A nanobody against a phage tail fiber assembly protein

A tryptophan in a loop is the most distinctive residue of this site on a phage tail fiber assembly protein, where isoleucines and prolines lie beside a helical surface. The binder is a nanobody, numbered sequentially along its chain. Nothing here is assayed: all structures and effects on binding are model predictions.

Target: MKDAEAEKLFRIREAEGTKNSLMQVAGEHIAPLQDAADLEIATEEETSLLEAWKKYRVLLNRVDTSTAPDIEWPIIPAL

Starting nanobody: QVQLVETGGGSVQAGDSLTLSCAASERTFDIFAVGWYRQVPGKEREPVAALIVPLGSTNYADSVEGRFTISRDNAKNTMYLRMSSLKPEDTAVYYCAALIRLRGGRLDLYWGQGTQVTVSS

Predicted structure:
Amino acid sequence: MKDAEAEKLFRIREAEGTKNSLMQVAGEHIAPLQDAADLEIATEEETSLLEAWKKYRVLLNRVDTSTAPDIEWPIIPAL
Amino acid sequence: QVQLVETGGGSVQAGDSLTLSCAASERTFDIFAVGWYRQVPGKEREPVAALIVPLGSTNYADSVEGRFTISRDNAKNTMYLRMSSLKPEDTAVYYCAALIRLRGGRLDLYWGQGTQVTVSS
């Protein structure tokens, strides 16, 4: 019983750490693309990538880590 | 500086199998996540498979699920995509990508140069 409870908590913490790391990565990619868009100098490629990273971050934010380890993680966007 | 190199591409017949490899140039870094992507000329690059290393979690595009398997050999710092039951629709340039934590602690995304896979009917 205690081993199963400790294992579940460990998986939740592991998933939370993963979500936080991926949220930080998404933010770091979005920020310069958003700046280019805000200044109206974004290329077509930058605009597409911004949309893809924003969609990824929306899906990632919705991940419920309390369901660990049974989580379907969004895939990091392509270029 | 980390470089990713894909190998294993080639020309095969429908129904065949291929295994793609992706090797990282540096062995003192921490791979957080790996992915395979593909691009058909005239179309956007699309995700194929992903693996989050600490969790062991995998995810696949619907079009390849059940046929492709992403894996990693931690000892060799090599990532793989095993492709079976290949179809002409799988013809594309395949790219590997990885989220890598370098000595500075930051997670950065790195891309390979791509390897061509051609599947003839």
């Amino acid at each position: 019983m205690k081993d199963a409870e400790a294992e579940k908590l460990f998986r939740i913490r592991e998933a939370e750490g993963t979500k936080n790391s991926l949220m930080q990565v998404a933010g770091e990619h979005i920020a310069p693309l958003q700046d280019a868009a805000d200044l109206e100098i974004a290329t077509e490629e930058e605009t597409s990538l911004l949309e893809a990273w924003k969609k990824y971050r929306v899906l990632l934010n919705r991940v419920d880590t309390s369901t660990a380890p049974d989580i379907e993680w969004p895939i990091i966007p392509a270029l | 500086q980390v470089q990713l190199v894909e190998t294993g591409g080639g020309s095969v017949q429908a129904g065949d199998s291929l295994t793609l490899s992706c090797a990282a140039s540096e062995r003192t870094f921490d791979i957080f996540a790996v992915g395979w992507y593909r691009q058909v000329p005239g179309k956007e690059r699309e995700p194929v498979a992903a693996l989050i290393v600490p969790l062991g979690s995998t995810n696949y595009a619907d079009s390849v699920e059940g046929r492709f398997t992403i894996s990693r050999d931690n000892a060799k710092n090599t990532m793989y995509l095993r492709m079976s039951s290949l179809k002409p629709e799988d013809t594309a340039v395949y790219y590997c990508a990885a989220l890598i934590r370098l000595r500075g602690g930051r997670l950065d995304l790195y891309w390979g140069q791509g390897t061509q896979v051609t599947v003839s009917s």

Initially, the binder's CDR1 and CDR3 meet the target's helix around T18 to H29, while CDR2 and the framework cover the target's loop from W73 to A78. Each candidate is compared with the parent sequence, the best design up to that point. Mutations are always in the binder.

Q: What does L107H in CDR3 do?

A: It ranks worse. Leucine rests against the target's V25, and with histidine the model cannot place the binder reliably. A polar ring is probably a poor partner for valine's methyl groups.

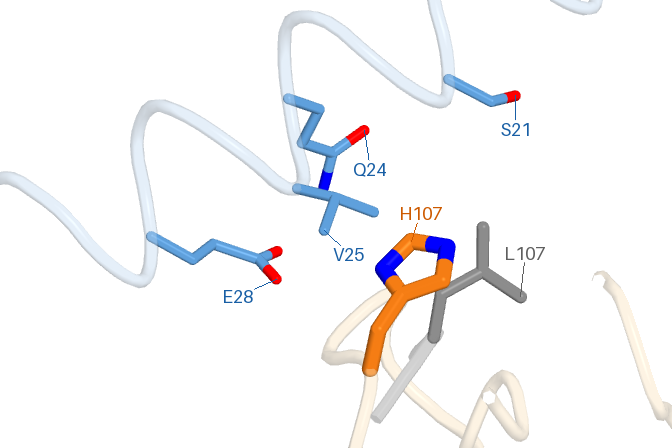
L107H, with the old side chain gray, the new one orange, and target residues including V25 and E28 blue. Only one of the repeated predictions is pictured each time, with dashes for its possible hydrogen bonds; the text follows the consensus of the predictions, so the two can differ.

Q: How does S57W in CDR2 fare?

A: The calculation favors it, and it joins the parent sequence. Serine only grazes the target's W73, whereas tryptophan lies against target A15, T18, I71 and W73 and hydrogen-bonds to the backbone of P69. The broad ring likely covers surface that serine cannot reach. Nearby, binder L55 trades target T18 and W73 for R11.

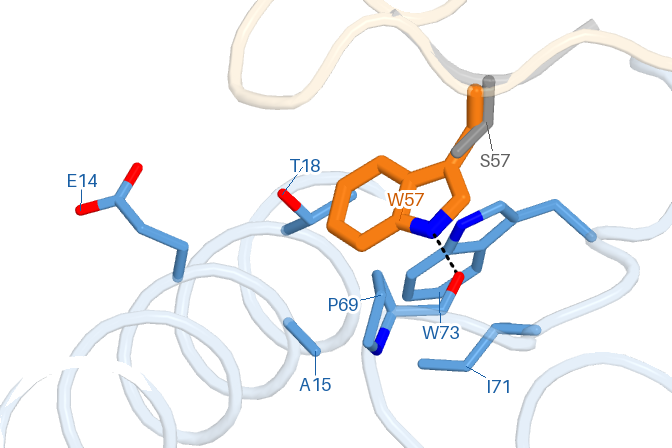
S57W among target A15, T18, P69, I71 and W73.

Q: What happens with F32E in CDR1 plus L99R in CDR3?

A: This candidate is far less likely to bind, by the model. In the parent, F32 covers target T18, S21 and L22, and L99 touches target V25 and I76. No dependable complex emerges for the variant. Burying charges on these largely nonpolar patches is presumably costly, though the mutations' shares cannot be separated.

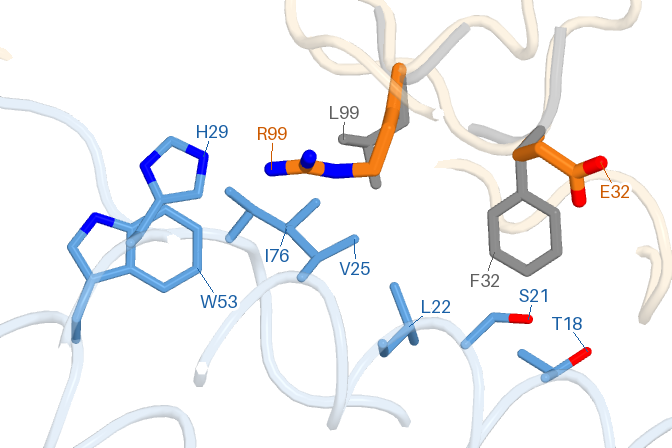
F32E and L99R laid onto the earlier design's pose, near target T18, L22, V25 and I76.

Q: What about L99F?

A: It is strongly disfavored by the calculation. Phenylalanine is hydrophobic like leucine, yet the binder's position becomes uncertain. The space between target V25 and I76 may suit a branched side chain better than a larger, rigid ring.

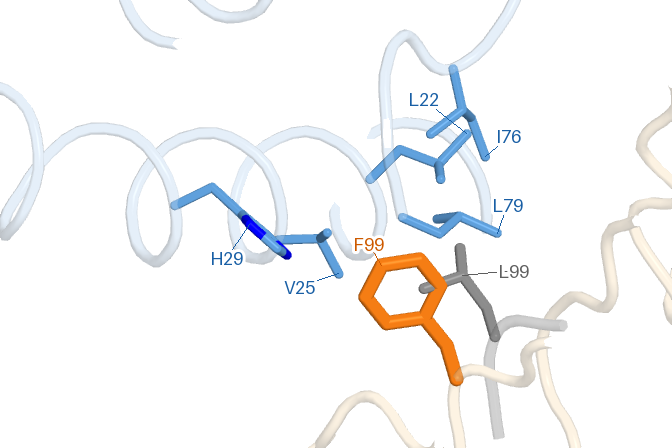
L99F near target L22, V25 and I76.

Q: How do I52L in CDR2 and L99P perform together?

A: They rank far worse, and the model settles on no trustworthy arrangement. Binder I52 normally meets target T18 and W73, and leucine moves its branch point. Proline shortens the reach toward target V25 and I76 and constrains the backbone. Either change could be responsible.

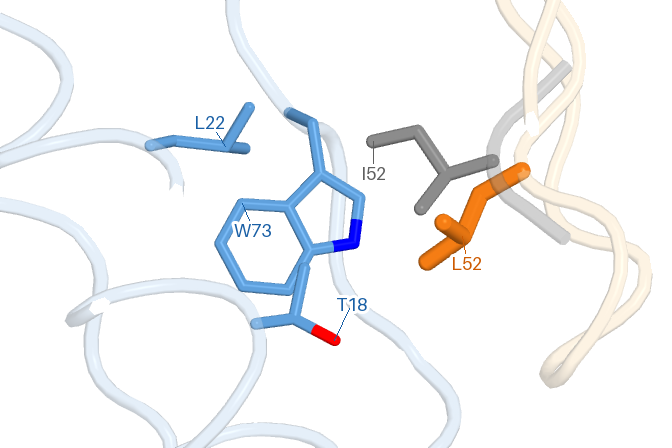
I52L laid onto the earlier design's pose, near target T18, L22 and W73.

Q: What does F29Y in CDR1 do?

A: The ranking is essentially unchanged, so the parent sequence stays. Neither ring makes lasting contact with the target, which probably leaves the added hydroxyl little to influence.

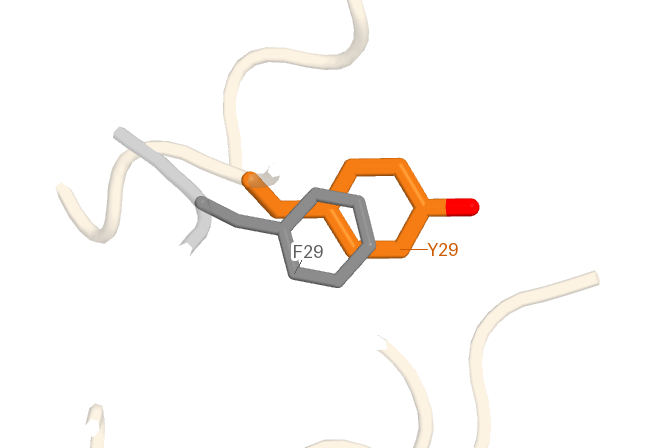
F29Y, with no target residue close enough to be drawn.

Q: And F29Y combined with A33Q, also in CDR1?

A: The candidate is expected to be a much stronger binder, and both mutations enter the parent sequence. Y29 stays off the interface, but Q33 reaches target I76, where alanine has no steady contact. Since F29Y alone is neutral, glutamine is the likely contributor, perhaps filling a gap with its methylene groups, though it is never tested alone.

CDR2 also resettles. Binder W57 leaves target A15, hydrogen-bonds to the I71 backbone and lies along E72, W73 and I75. Binder L55 returns from target R11 to T18 and W73, while binder A50 loses target I75.

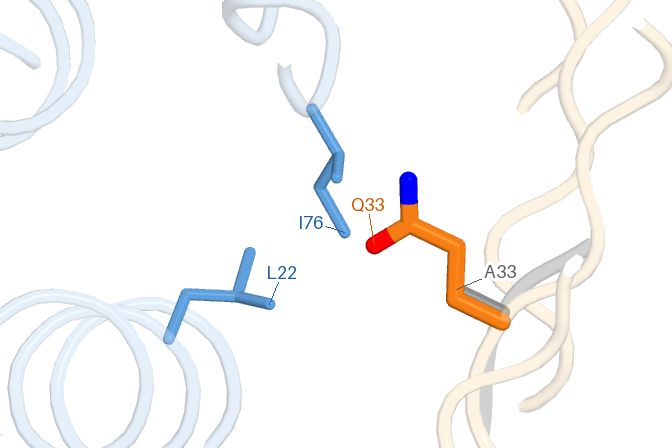
A33Q beside target L22 and I76.

Q: What follows from F32L with Q33R?

A: The model expects a weaker binder. The nanobody docks differently: position 32 leaves target T18, S21 and L22 for L79, and position 33 exchanges target I76 for a hydrogen bond to S21. The new contacts apparently fail to make up for the old, but neither mutation can be singled out.

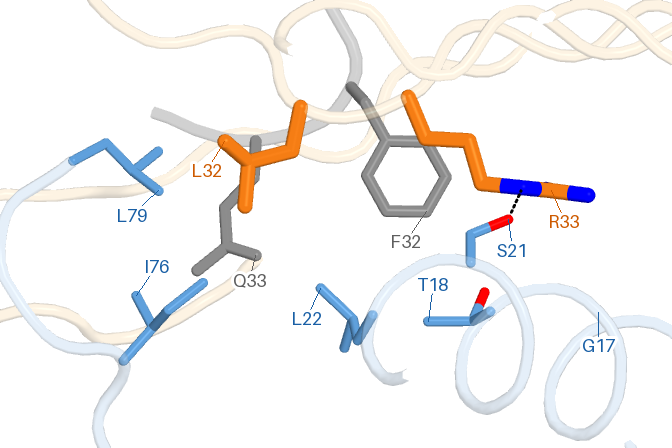
F32L and Q33R with target T18, S21, L22, I76 and L79.

Q: How does P54Y in CDR2 compare?

A: It ranks far worse. Proline just brushes target E14 and T18, yet with tyrosine the docking is unreliable. Such light contacts do not explain the result; proline may shape the loop, or tyrosine may lack room.

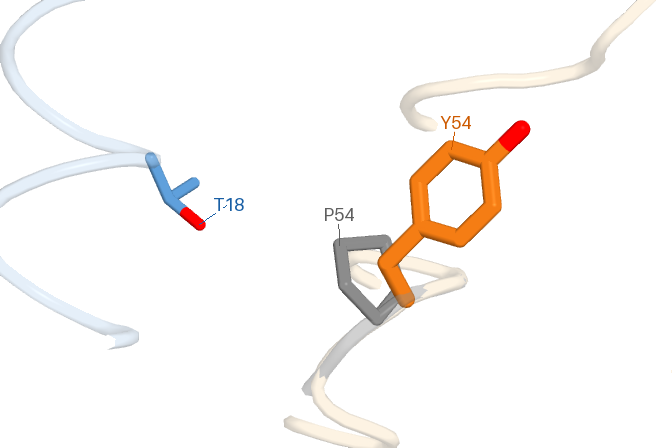
P54Y near target T18.

Q: What is the effect of R101S with L107H, both in CDR3?

A: The calculation heavily disfavors the pair. Position 101 loses its faint contact with target S21, and H107 merely skims target V25 and E28, where leucine sits against V25. This fits the earlier setback with L107H, although R101S may contribute too.

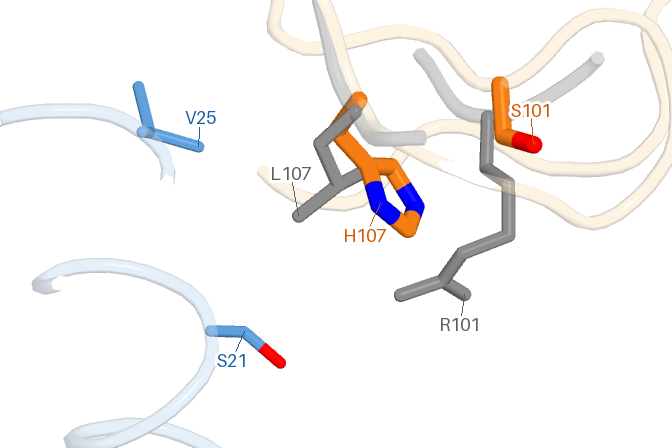
R101S and L107H near target S21 and V25.

Q: How does F32R fare?

A: By the model, binding becomes far less likely. The phenyl ring over target T18, S21 and L22 gives way to a flexible, charged side chain, and no credible complex results. This single mutation suggests that the patch needs nonpolar cover, consistent with the earlier candidates that remove the ring.

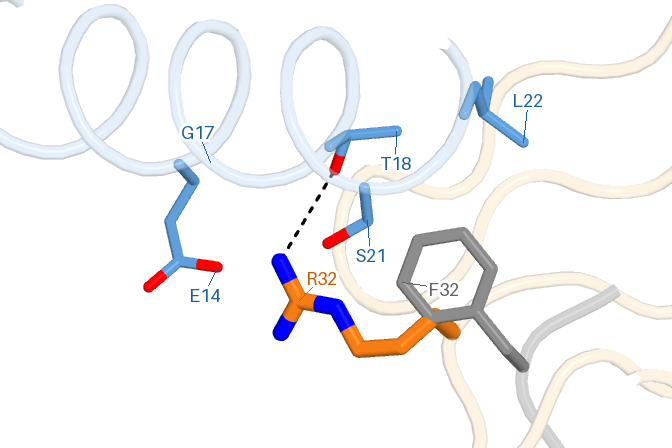
F32R near target T18, S21 and L22.

Q: What does I52T do?

A: It is expected to be a much weaker binder. Isoleucine leans on target W73, and with threonine the binding geometry is unresolved. Threonine keeps the branching but is shorter and polar, probably a poor match for the indole ring.

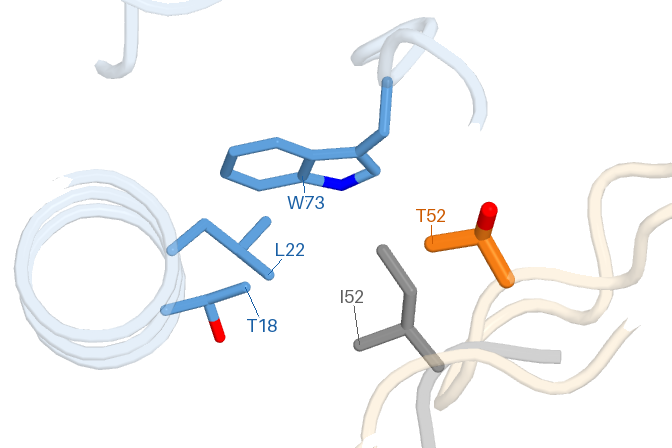
I52T near target T18, L22 and W73.

Q: What happens with W57S?

A: It ranks far worse. Serine barely reaches target W73, giving up the I71 backbone hydrogen bond and the contacts with E72 and I75. Binder A50 regains target I75 and binder N59 hydrogen-bonds to the W73 backbone, apparently without compensating. Binder R106 also sits less closely against target E28.

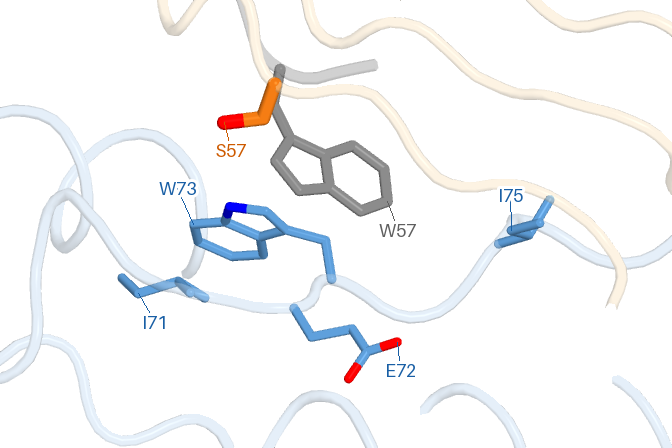
W57S beside target I71, E72, W73 and I75.

Q: And W57A?

A: The calculation strongly disfavors it. Alanine also only grazes target W73, and binder A50 and N59 make the same adjustments. Since polar and nonpolar small residues both fall short, the loss likely reflects tryptophan's missing surface and hydrogen bond.

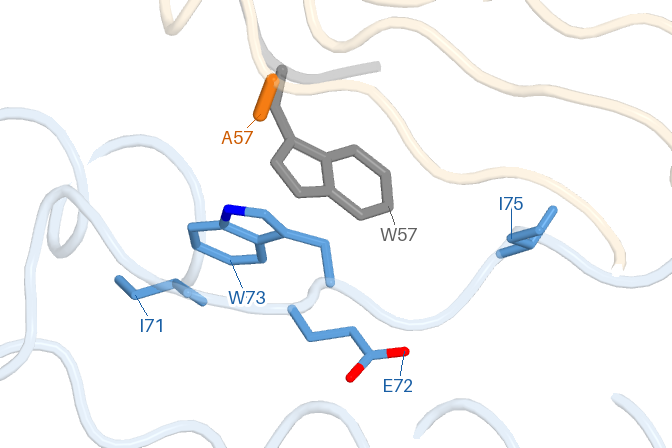
W57A beside target I71, E72, W73 and I75.

Q: How do I52M and the CDR3 mutation D108R perform together?

A: This candidate is much less likely to bind, by the model, which cannot orient it with confidence. Flexible methionine may fit target W73 less snugly than isoleucine. Binder D108 has no persistent target contact, but reversing its charge could disturb CDR3, so the cause remains open.

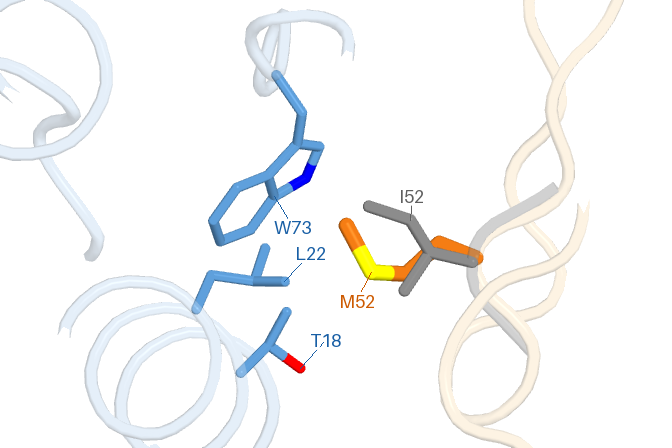
I52M laid onto the earlier design's pose, near target T18, L22 and W73.

Q: What does L55Y in CDR2 do?

A: It ranks far worse. Leucine spans target E14, T18 and W73, while tyrosine makes only glancing contact with W73. Binder W57 loses target E72 and the I71 hydrogen bond, and binder F32 loses target S21, although binder A50 regains target I75. The larger ring seems to unseat its neighbors.

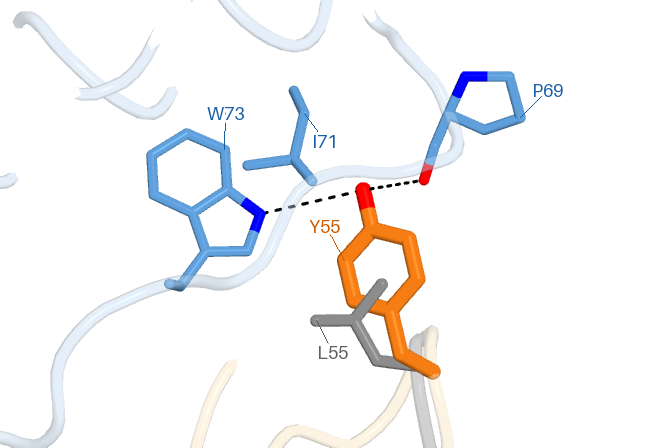
L55Y with the old binder laid onto the new pose, near target P69, I71 and W73.

The best design carries F29Y, A33Q and S57W. It ranks far better than the start, and its predicted interface is confident.

Final nanobody: QVQLVETGGGSVQAGDSLTLSCAASERTYDIFQVGWYRQVPGKEREPVAALIVPLGWTNYADSVEGRFTISRDNAKNTMYLRMSSLKPEDTAVYYCAALIRLRGGRLDLYWGQGTQVTVSS

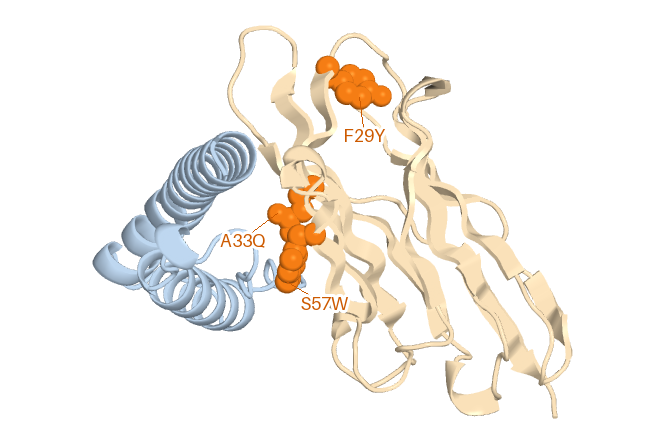
The final complex, with the target pale blue, the binder pale orange and side chains that differ from the start as orange spheres.

The predictions favor close, mostly nonpolar cover of the target's helix and loop. Around target W73, that means binder W57 for its broad ring and backbone hydrogen bond, with aliphatic I52 and L55 alongside. Binder F32 suits target T18, S21 and L22, leucines at binder 99 and 107 suit target V25, and binder Q33 appears useful against target I76. The binder's R106 salt bridge to target E28 and Y37 hydrogen bond to the target's I76 backbone are present at both start and finish, but are untested. The calculations argue against charge at binder position 32, small residues at 57, threonine at 52, histidine at 107, and aromatic replacements for P54, L55 or L99.